Side-chain swaps in a minibinder against a serine/threonine-protein kinase

The target is a serine/threonine-protein kinase from Passeriformes, possibly a single domain of it.

Target sequence: VHSLSPHPRPSVPHTPTPSQSSFQTASELYQLGPQLGSGGFGTVFSGIRLSDGSPVAIKRVARDSVLQWDELPDGTRVPVEIVLMEKVGSGCHNIIQLLDWFELPDSFLLVMERPEPSQDLLHFLLEQGFLCEELARWLFCQVLEAVRHCTACGVLHRDIKPENLLLDLDSGNLKLIDFGCGTFLQEQVFTQFAGTRTYSPPEWICLGVYHGHSATIWSLGVLLYVMVCGNLPFREDQDIRLGHTFWLLSPECQHLIRWCLSKHPADRPELEEILRHPWQQLPTAKMPTSPPSLCVTDLQFGYRNFHLIE

Starting binder sequence: RRRRNREGGVISPEDFLLFLDFMLSLFQNMLEKIANAGSEEERRAIIADYMARFAEYTQLFFEYNGQ

Computed backbone of the complex, before any changes:
């Protein structure tokens, strides 16, 4: 028996993966690549999982930037983002999967799957201007599935917006990212804000309160409007203003957007009512792909555009 | 709970107008529901519900603005 050095109090981060032991470090499991971006969410790096060569994204979160902490069952204190991503698990293809995590002296590393090539929906919309209803419906349905899964797991994301929706350019499938503003779903009102003001509901702006479900529905209404119209449905003071292009949409799309953007939270649809709305029942269109004519340089520049969004 | 200001409950004209617009929208929605109600019992239920909402939102507005 060859003994290893004793570990009286290993602080090795724990995930449900069997590759995490008190004797391994992140550098033995993952190869760090170039930076993909940075902001209030932390710093994200490209990476490779050494065991199988799979692409990963490695997010570094400084301890000082953590908004909310929680404890794992073993008592380990971690950013709530880790707990939330473990609760959503791998059960929904429309949510980015947390593969591993590590605690460093002044930060945490979160290792996530990395679809390649990929681009966030904000950058995609900037390139397209706006989406036809068939493509928007197909993408929006995937956002609804991600939200449904979060709800089923007791998780509230609180920051649904195009920047947090990653488009897999090969499949056209969409993944919800960045649970750093998230929290646990609760029946009681929230009185502390997280997320993005331009996607926050009027009850927050005017009254300093919101409920998780109805605030999420509001953000979905703003998202849908941006997808099909190419701009925000209001001015700086949260005064709803539907531009000229909105009135050119199908009656079903107009109705759904207006319903989600009901000023009073009790008048907004439930998620299941959105799923069975007539607009959601119309035909969809997948993102077009042309494999023989695709340029490798265009696919590689998808990651470079991520840096330019900052 | 975050408060919008700490100056002894002074409410700016801009904040009050935003609140009034919010409350007017609630009132208009109540009137629409009343117009579409099929019975007096349904109308009374709608009015009771919305009067409770008016009271709640008024209380929250003043709490949020330090009253």

All structures are computed rather than measured, as is every verdict on whether a swap strengthens, weakens or maintains binding.

The first variant, Ser25Tyr in the binder's first helix, is predicted to bind worse than the starting design. The serine only grazes target Lys263 and His264, and with tyrosine the binder cannot be placed reliably on the target. The ring may be too large for the space. The starting sequence remains the working design.

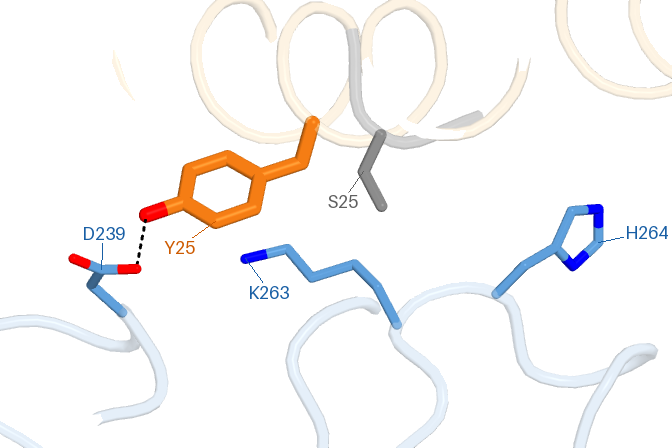
Ser25Tyr, with the old side chain in gray, the new one in orange, and target Asp239, Lys263 and His264 in blue. In every panel, a dashed line is a polar contact in that particular model; the text follows the consensus of the predictions, so the two can differ.

Leu60His, in the second helix, underperforms in silico. The leucine rests against target Leu207 and Val209, whereas the histidine variant yields no trustworthy complex. A polar ring is probably a poor partner for these hydrocarbon side chains.

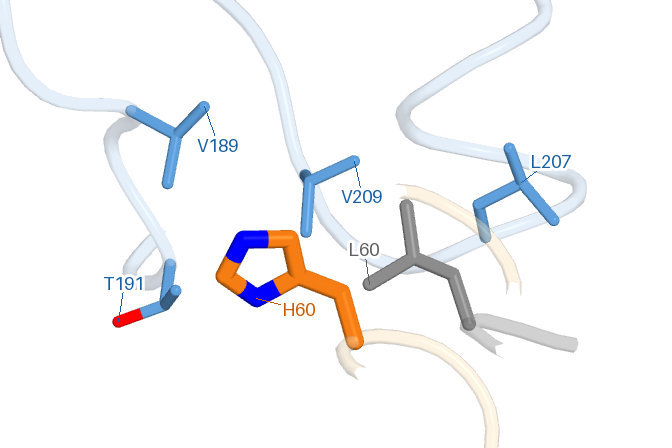
Leu60His with target Val189, Thr191, Leu207 and Val209.

With Phe22Trp/Asn29His, both in the first helix, predicted affinity is lower. Binder Phe22 nestles among target Pro202, Cys206, Leu207, Lys263 and His264, while binder Asn29 hydrogen-bonds to target Asp267. The variant's binding mode is uncertain, and neither swap can be blamed individually.

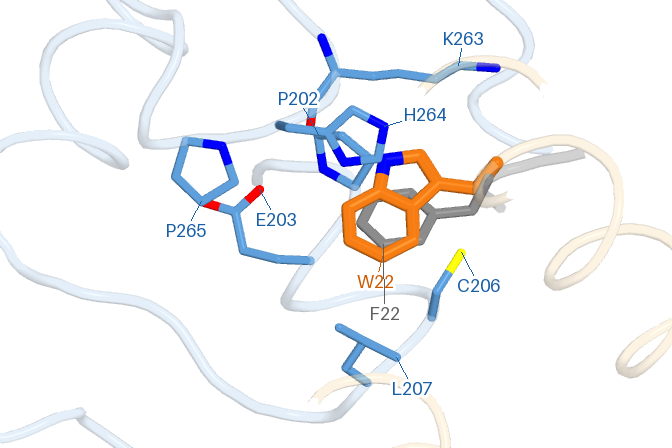
Phe22Trp, laid onto the earlier pose, with target Pro202, Cys206, Leu207, Lys263 and His264.

Leu26Phe, in the first helix, leaves predicted binding about the same. Either side chain lies against target His264, although a backbone hydrogen bond to that residue disappears. The binder shifts and trades contacts: its Phe61, for example, reaches target Leu207 as its Leu60 lets go. Gains and losses may cancel, and the working design keeps leucine.

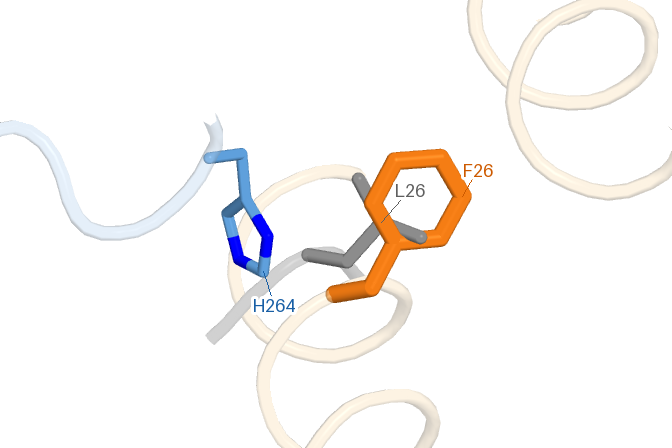
Leu26Phe beside target His264.

Ser25Phe is predicted to diminish binding. The serine's light touch on target Lys263 and His264 gives way to a complex too uncertain to interpret. Since phenylalanine is tyrosine without the hydroxyl, that group is unlikely to explain the earlier result.

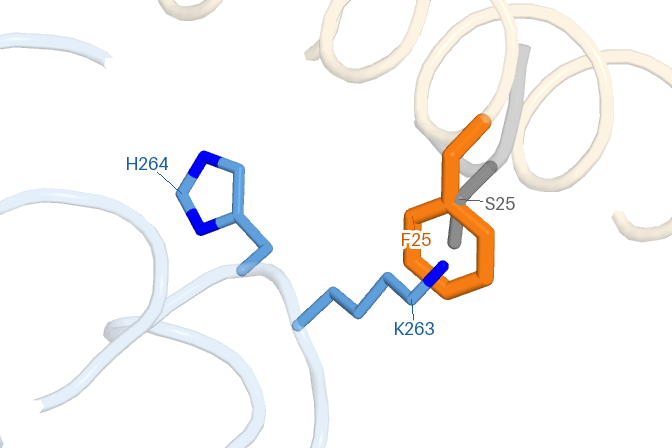
Ser25Phe with target Lys263 and His264.

Ser25Leu also underperforms in silico, again without a dependable placement. Even a nonaromatic side chain fares poorly beside target Lys263 and His264, which suggests that the trouble is bulk or hydrophobicity.

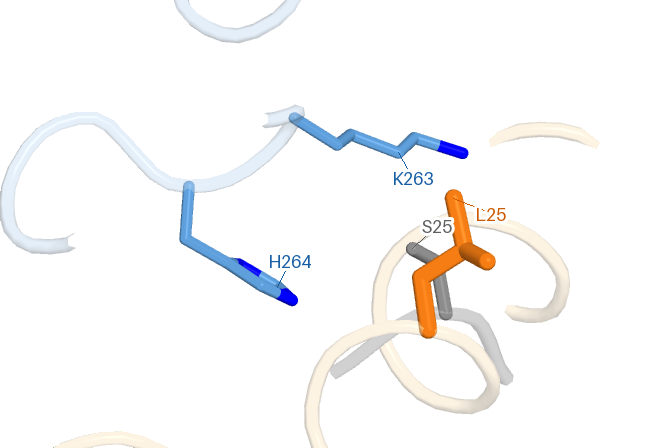
Ser25Leu with target Lys263 and His264.

Leu18Trp/Arg53Gly, one swap in each helix, is predicted to bind worse. Binder Leu18 only skims target Cys206 and Asp237, but binder Arg53 forms a salt bridge with target Asp267. Glycine cannot make that bridge and tends to destabilize helices. That is a plausible cause, though the variant has no reliable structure and the tryptophan could also contribute.

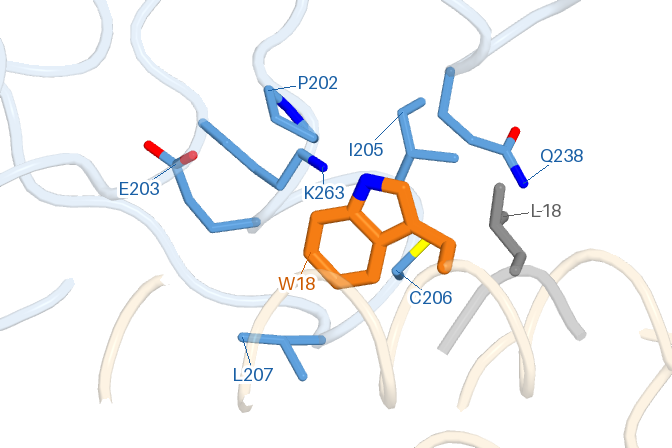
Leu18Trp with nearby target residues, including Ile205, Cys206, Gln238 and Lys263.

Ser25Asp/Tyr64Arg outperforms the working design in silico. Binder Asp25 now leans on target Lys263 and hydrogen-bonds to target His264, and a short acidic side chain is a natural neighbor for lysine. In the second helix, binder Tyr64 lies on target Cys206, Leu207 and Gly208; its arginine replacement contacts target Thr191, Gly208 and Val209, hydrogen-bonding to the backbone of Thr191 and Gly208. Arginine's reach and hydrogen-bond donors suit exposed loop carbonyls.

The binder also shifts, bringing its Leu60 off target Leu207 and onto Val189, and its Asn29 into a hydrogen bond with target His264. Neither swap can take sole credit, and both enter the working design.

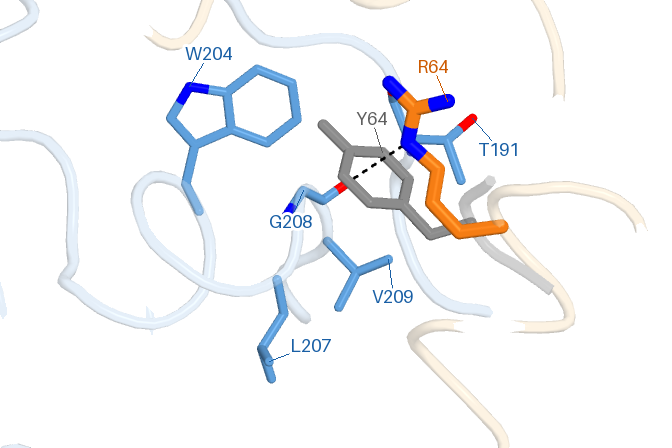
Tyr64Arg, with the old binder laid onto the new pose, beside target Thr191, Trp204, Leu207, Gly208 and Val209.

Predicted affinity is far lower with Leu26Arg. The leucine sits against target His264, and the arginine variant finds no convincing fit. Because phenylalanine is tolerated here in the starting design, charge seems a likelier problem than size, perhaps owing to nearby target Lys263.

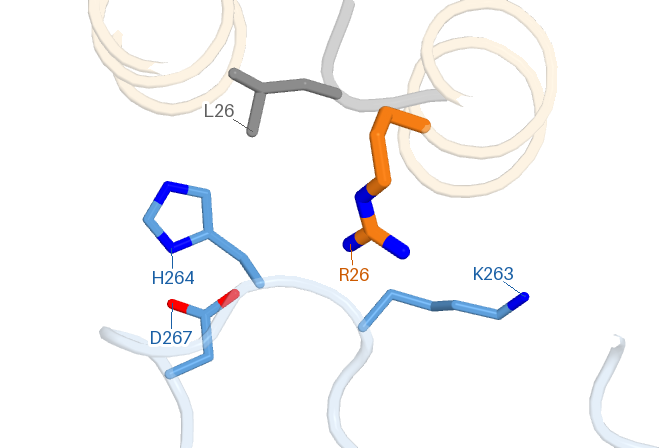
Leu26Arg with target Lys263, His264 and Asp267.

Asp25Leu is predicted to diminish binding sharply. Leucine can neither reproduce the aspartate's hydrogen bond to target His264 nor complement the charge of target Lys263, and the modelled complex becomes unreliable. This agrees with the other large hydrophobic residues tried here.

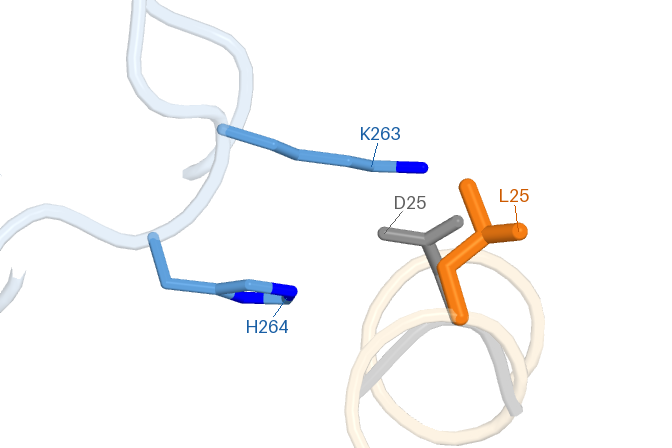
Asp25Leu, laid onto the earlier pose, with target Lys263 and His264.

Tyr57Asp, in the second helix, is predicted to boost binding greatly. The tyrosine presses against target Leu207 and Pro265; the aspartate keeps the Leu207 contact and forms a hydrogen bond with target His264. That histidine changes partners, losing its hydrogen bonds to binder Asp25 and Asn29 and gaining contact with binder Arg53. A carboxylate at position 57 may simply be a better-placed acceptor, so a smaller side chain can be worth more than a broad ring. Asp57 joins the working design.

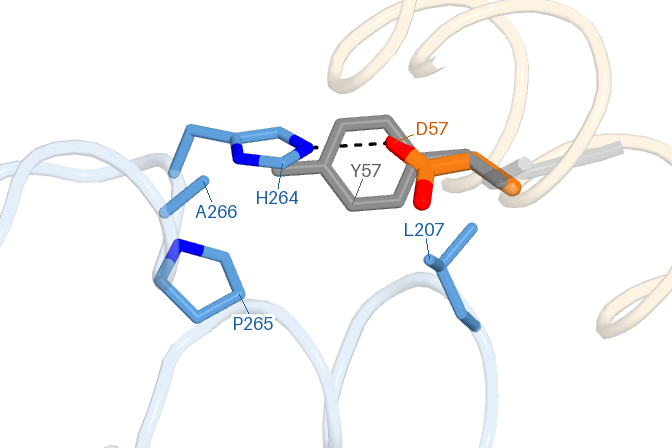
Tyr57Asp with target Leu207, His264, Pro265 and Ala266.

Phe22Tyr/Asp57Tyr underperforms in silico by a wide margin. Binder Tyr22 retains the phenylalanine's neighbors and adds hydrogen bonds to target His264 and the backbone of target Lys263. Meanwhile, His264 loses its bond to binder residue 57 and its contact with binder Arg53, though it regains a bond to binder Asp25. Undoing the previous gain could well explain the drop, leaving the effect of Tyr22 itself unknown. Extra hydrogen bonds do not guarantee a better prediction.

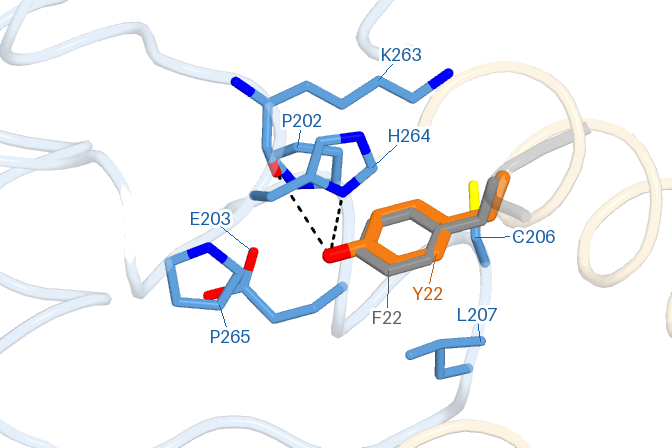
Phe22Tyr among target Pro202, Cys206, Leu207, Lys263 and His264.

Phe61Met, in the second helix, is predicted to bind worse. The phenylalanine ring rests on target Leu207, which methionine scarcely reaches. The flexible chain probably covers this hydrophobic spot less well, and binder Phe61 stays.

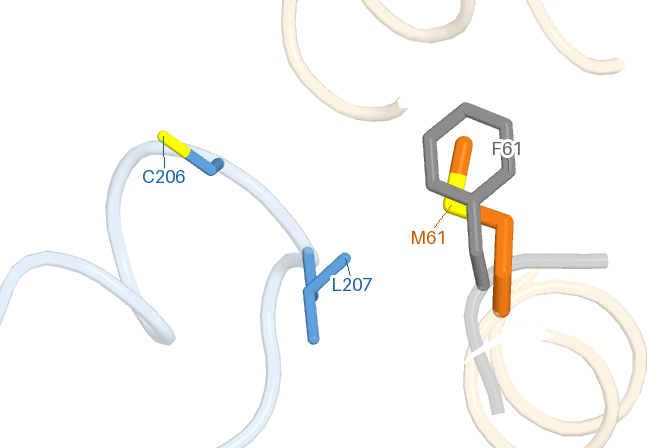
Phe61Met with target Cys206 and Leu207.

With Phe22Trp alone, predicted affinity is higher. Tryptophan preserves the contacts with target Pro202, Glu203, Cys206, Leu207, Lys263 and His264 and extends to Pro265, so its larger ring appears to fill the site more completely. The earlier loss with Phe22Trp/Asn29His may therefore reflect the histidine, or the different residues then at binder positions 25, 57 and 64. Trp22 is carried into the working design.

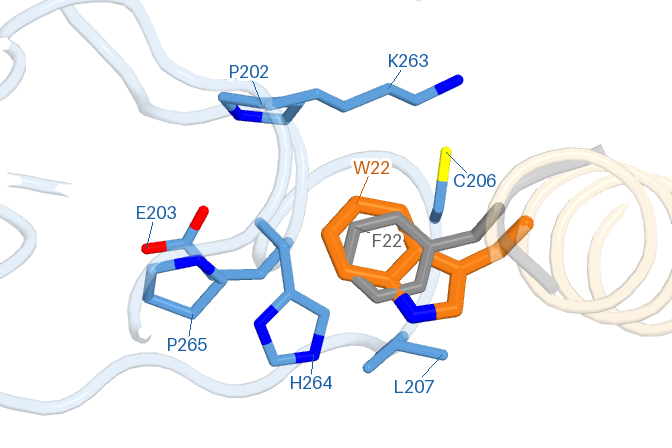
Phe22Trp among target Pro202, Glu203, Cys206, Leu207, Lys263, His264 and Pro265.

Asp21Ser/Asp25Ser, both in the first helix, makes little difference to predicted affinity. Binder residue 21 exchanges a glancing contact with target Lys263 for one with target Cys206, and serine at position 25 lies against Lys263 as aspartate does. Neither negative charge seems essential in this setting. The working design keeps both aspartates.

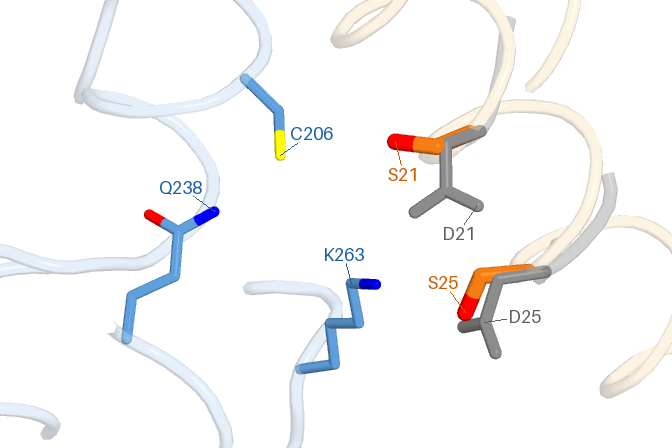
Asp21Ser/Asp25Ser with target Cys206, Gln238 and Lys263.

The best design overall is the starting binder with Phe22Trp/Ser25Asp/Tyr57Asp/Tyr64Arg. It is predicted to bind far better than the start, and its interface is modelled with confidence.

Final binder sequence: RRRRNREGGVISPEDFLLFLDWMLDLFQNMLEKIANAGSEEERRAIIADYMARFAEDTQLFFERNGQ

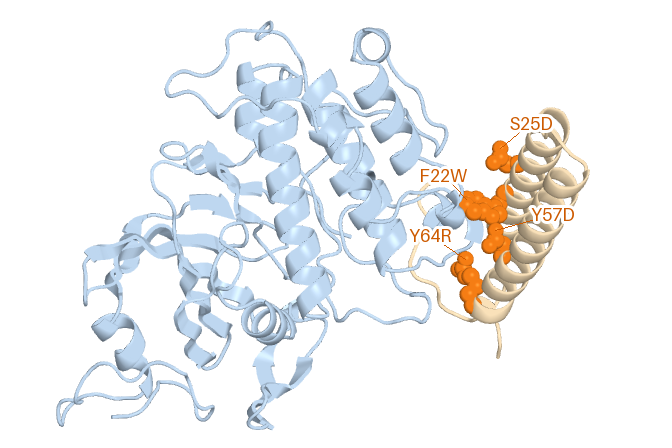
The final complex, with the target in pale blue, the binder in pale orange and the side chains that differ from the start as orange spheres.

Against this target, the predictions favor hydrophobic cover for its Leu207 and a well-placed polar partner for its His264. The clearest evidence comes from single swaps in the binder: aspartate is much preferred to tyrosine at 57, tryptophan is preferred to phenylalanine at 22, and phenylalanine to methionine at 61. Leucine suits position 60, next to target Val189 and Val209, and leucine or phenylalanine suits 26, against target His264. Arginine at 64, which in the final model hydrogen-bonds to the backbone of target Leu207, is supported only as part of a pair. Binder Lys33 and Arg53 retain salt bridges to target Asp267, though neither is tested alone.

At binder position 25, the predictions favor a small polar residue such as aspartate or serine. They argue against large hydrophobic side chains there, arginine at 26 and histidine at 60, and, less certainly, against giving up Arg53.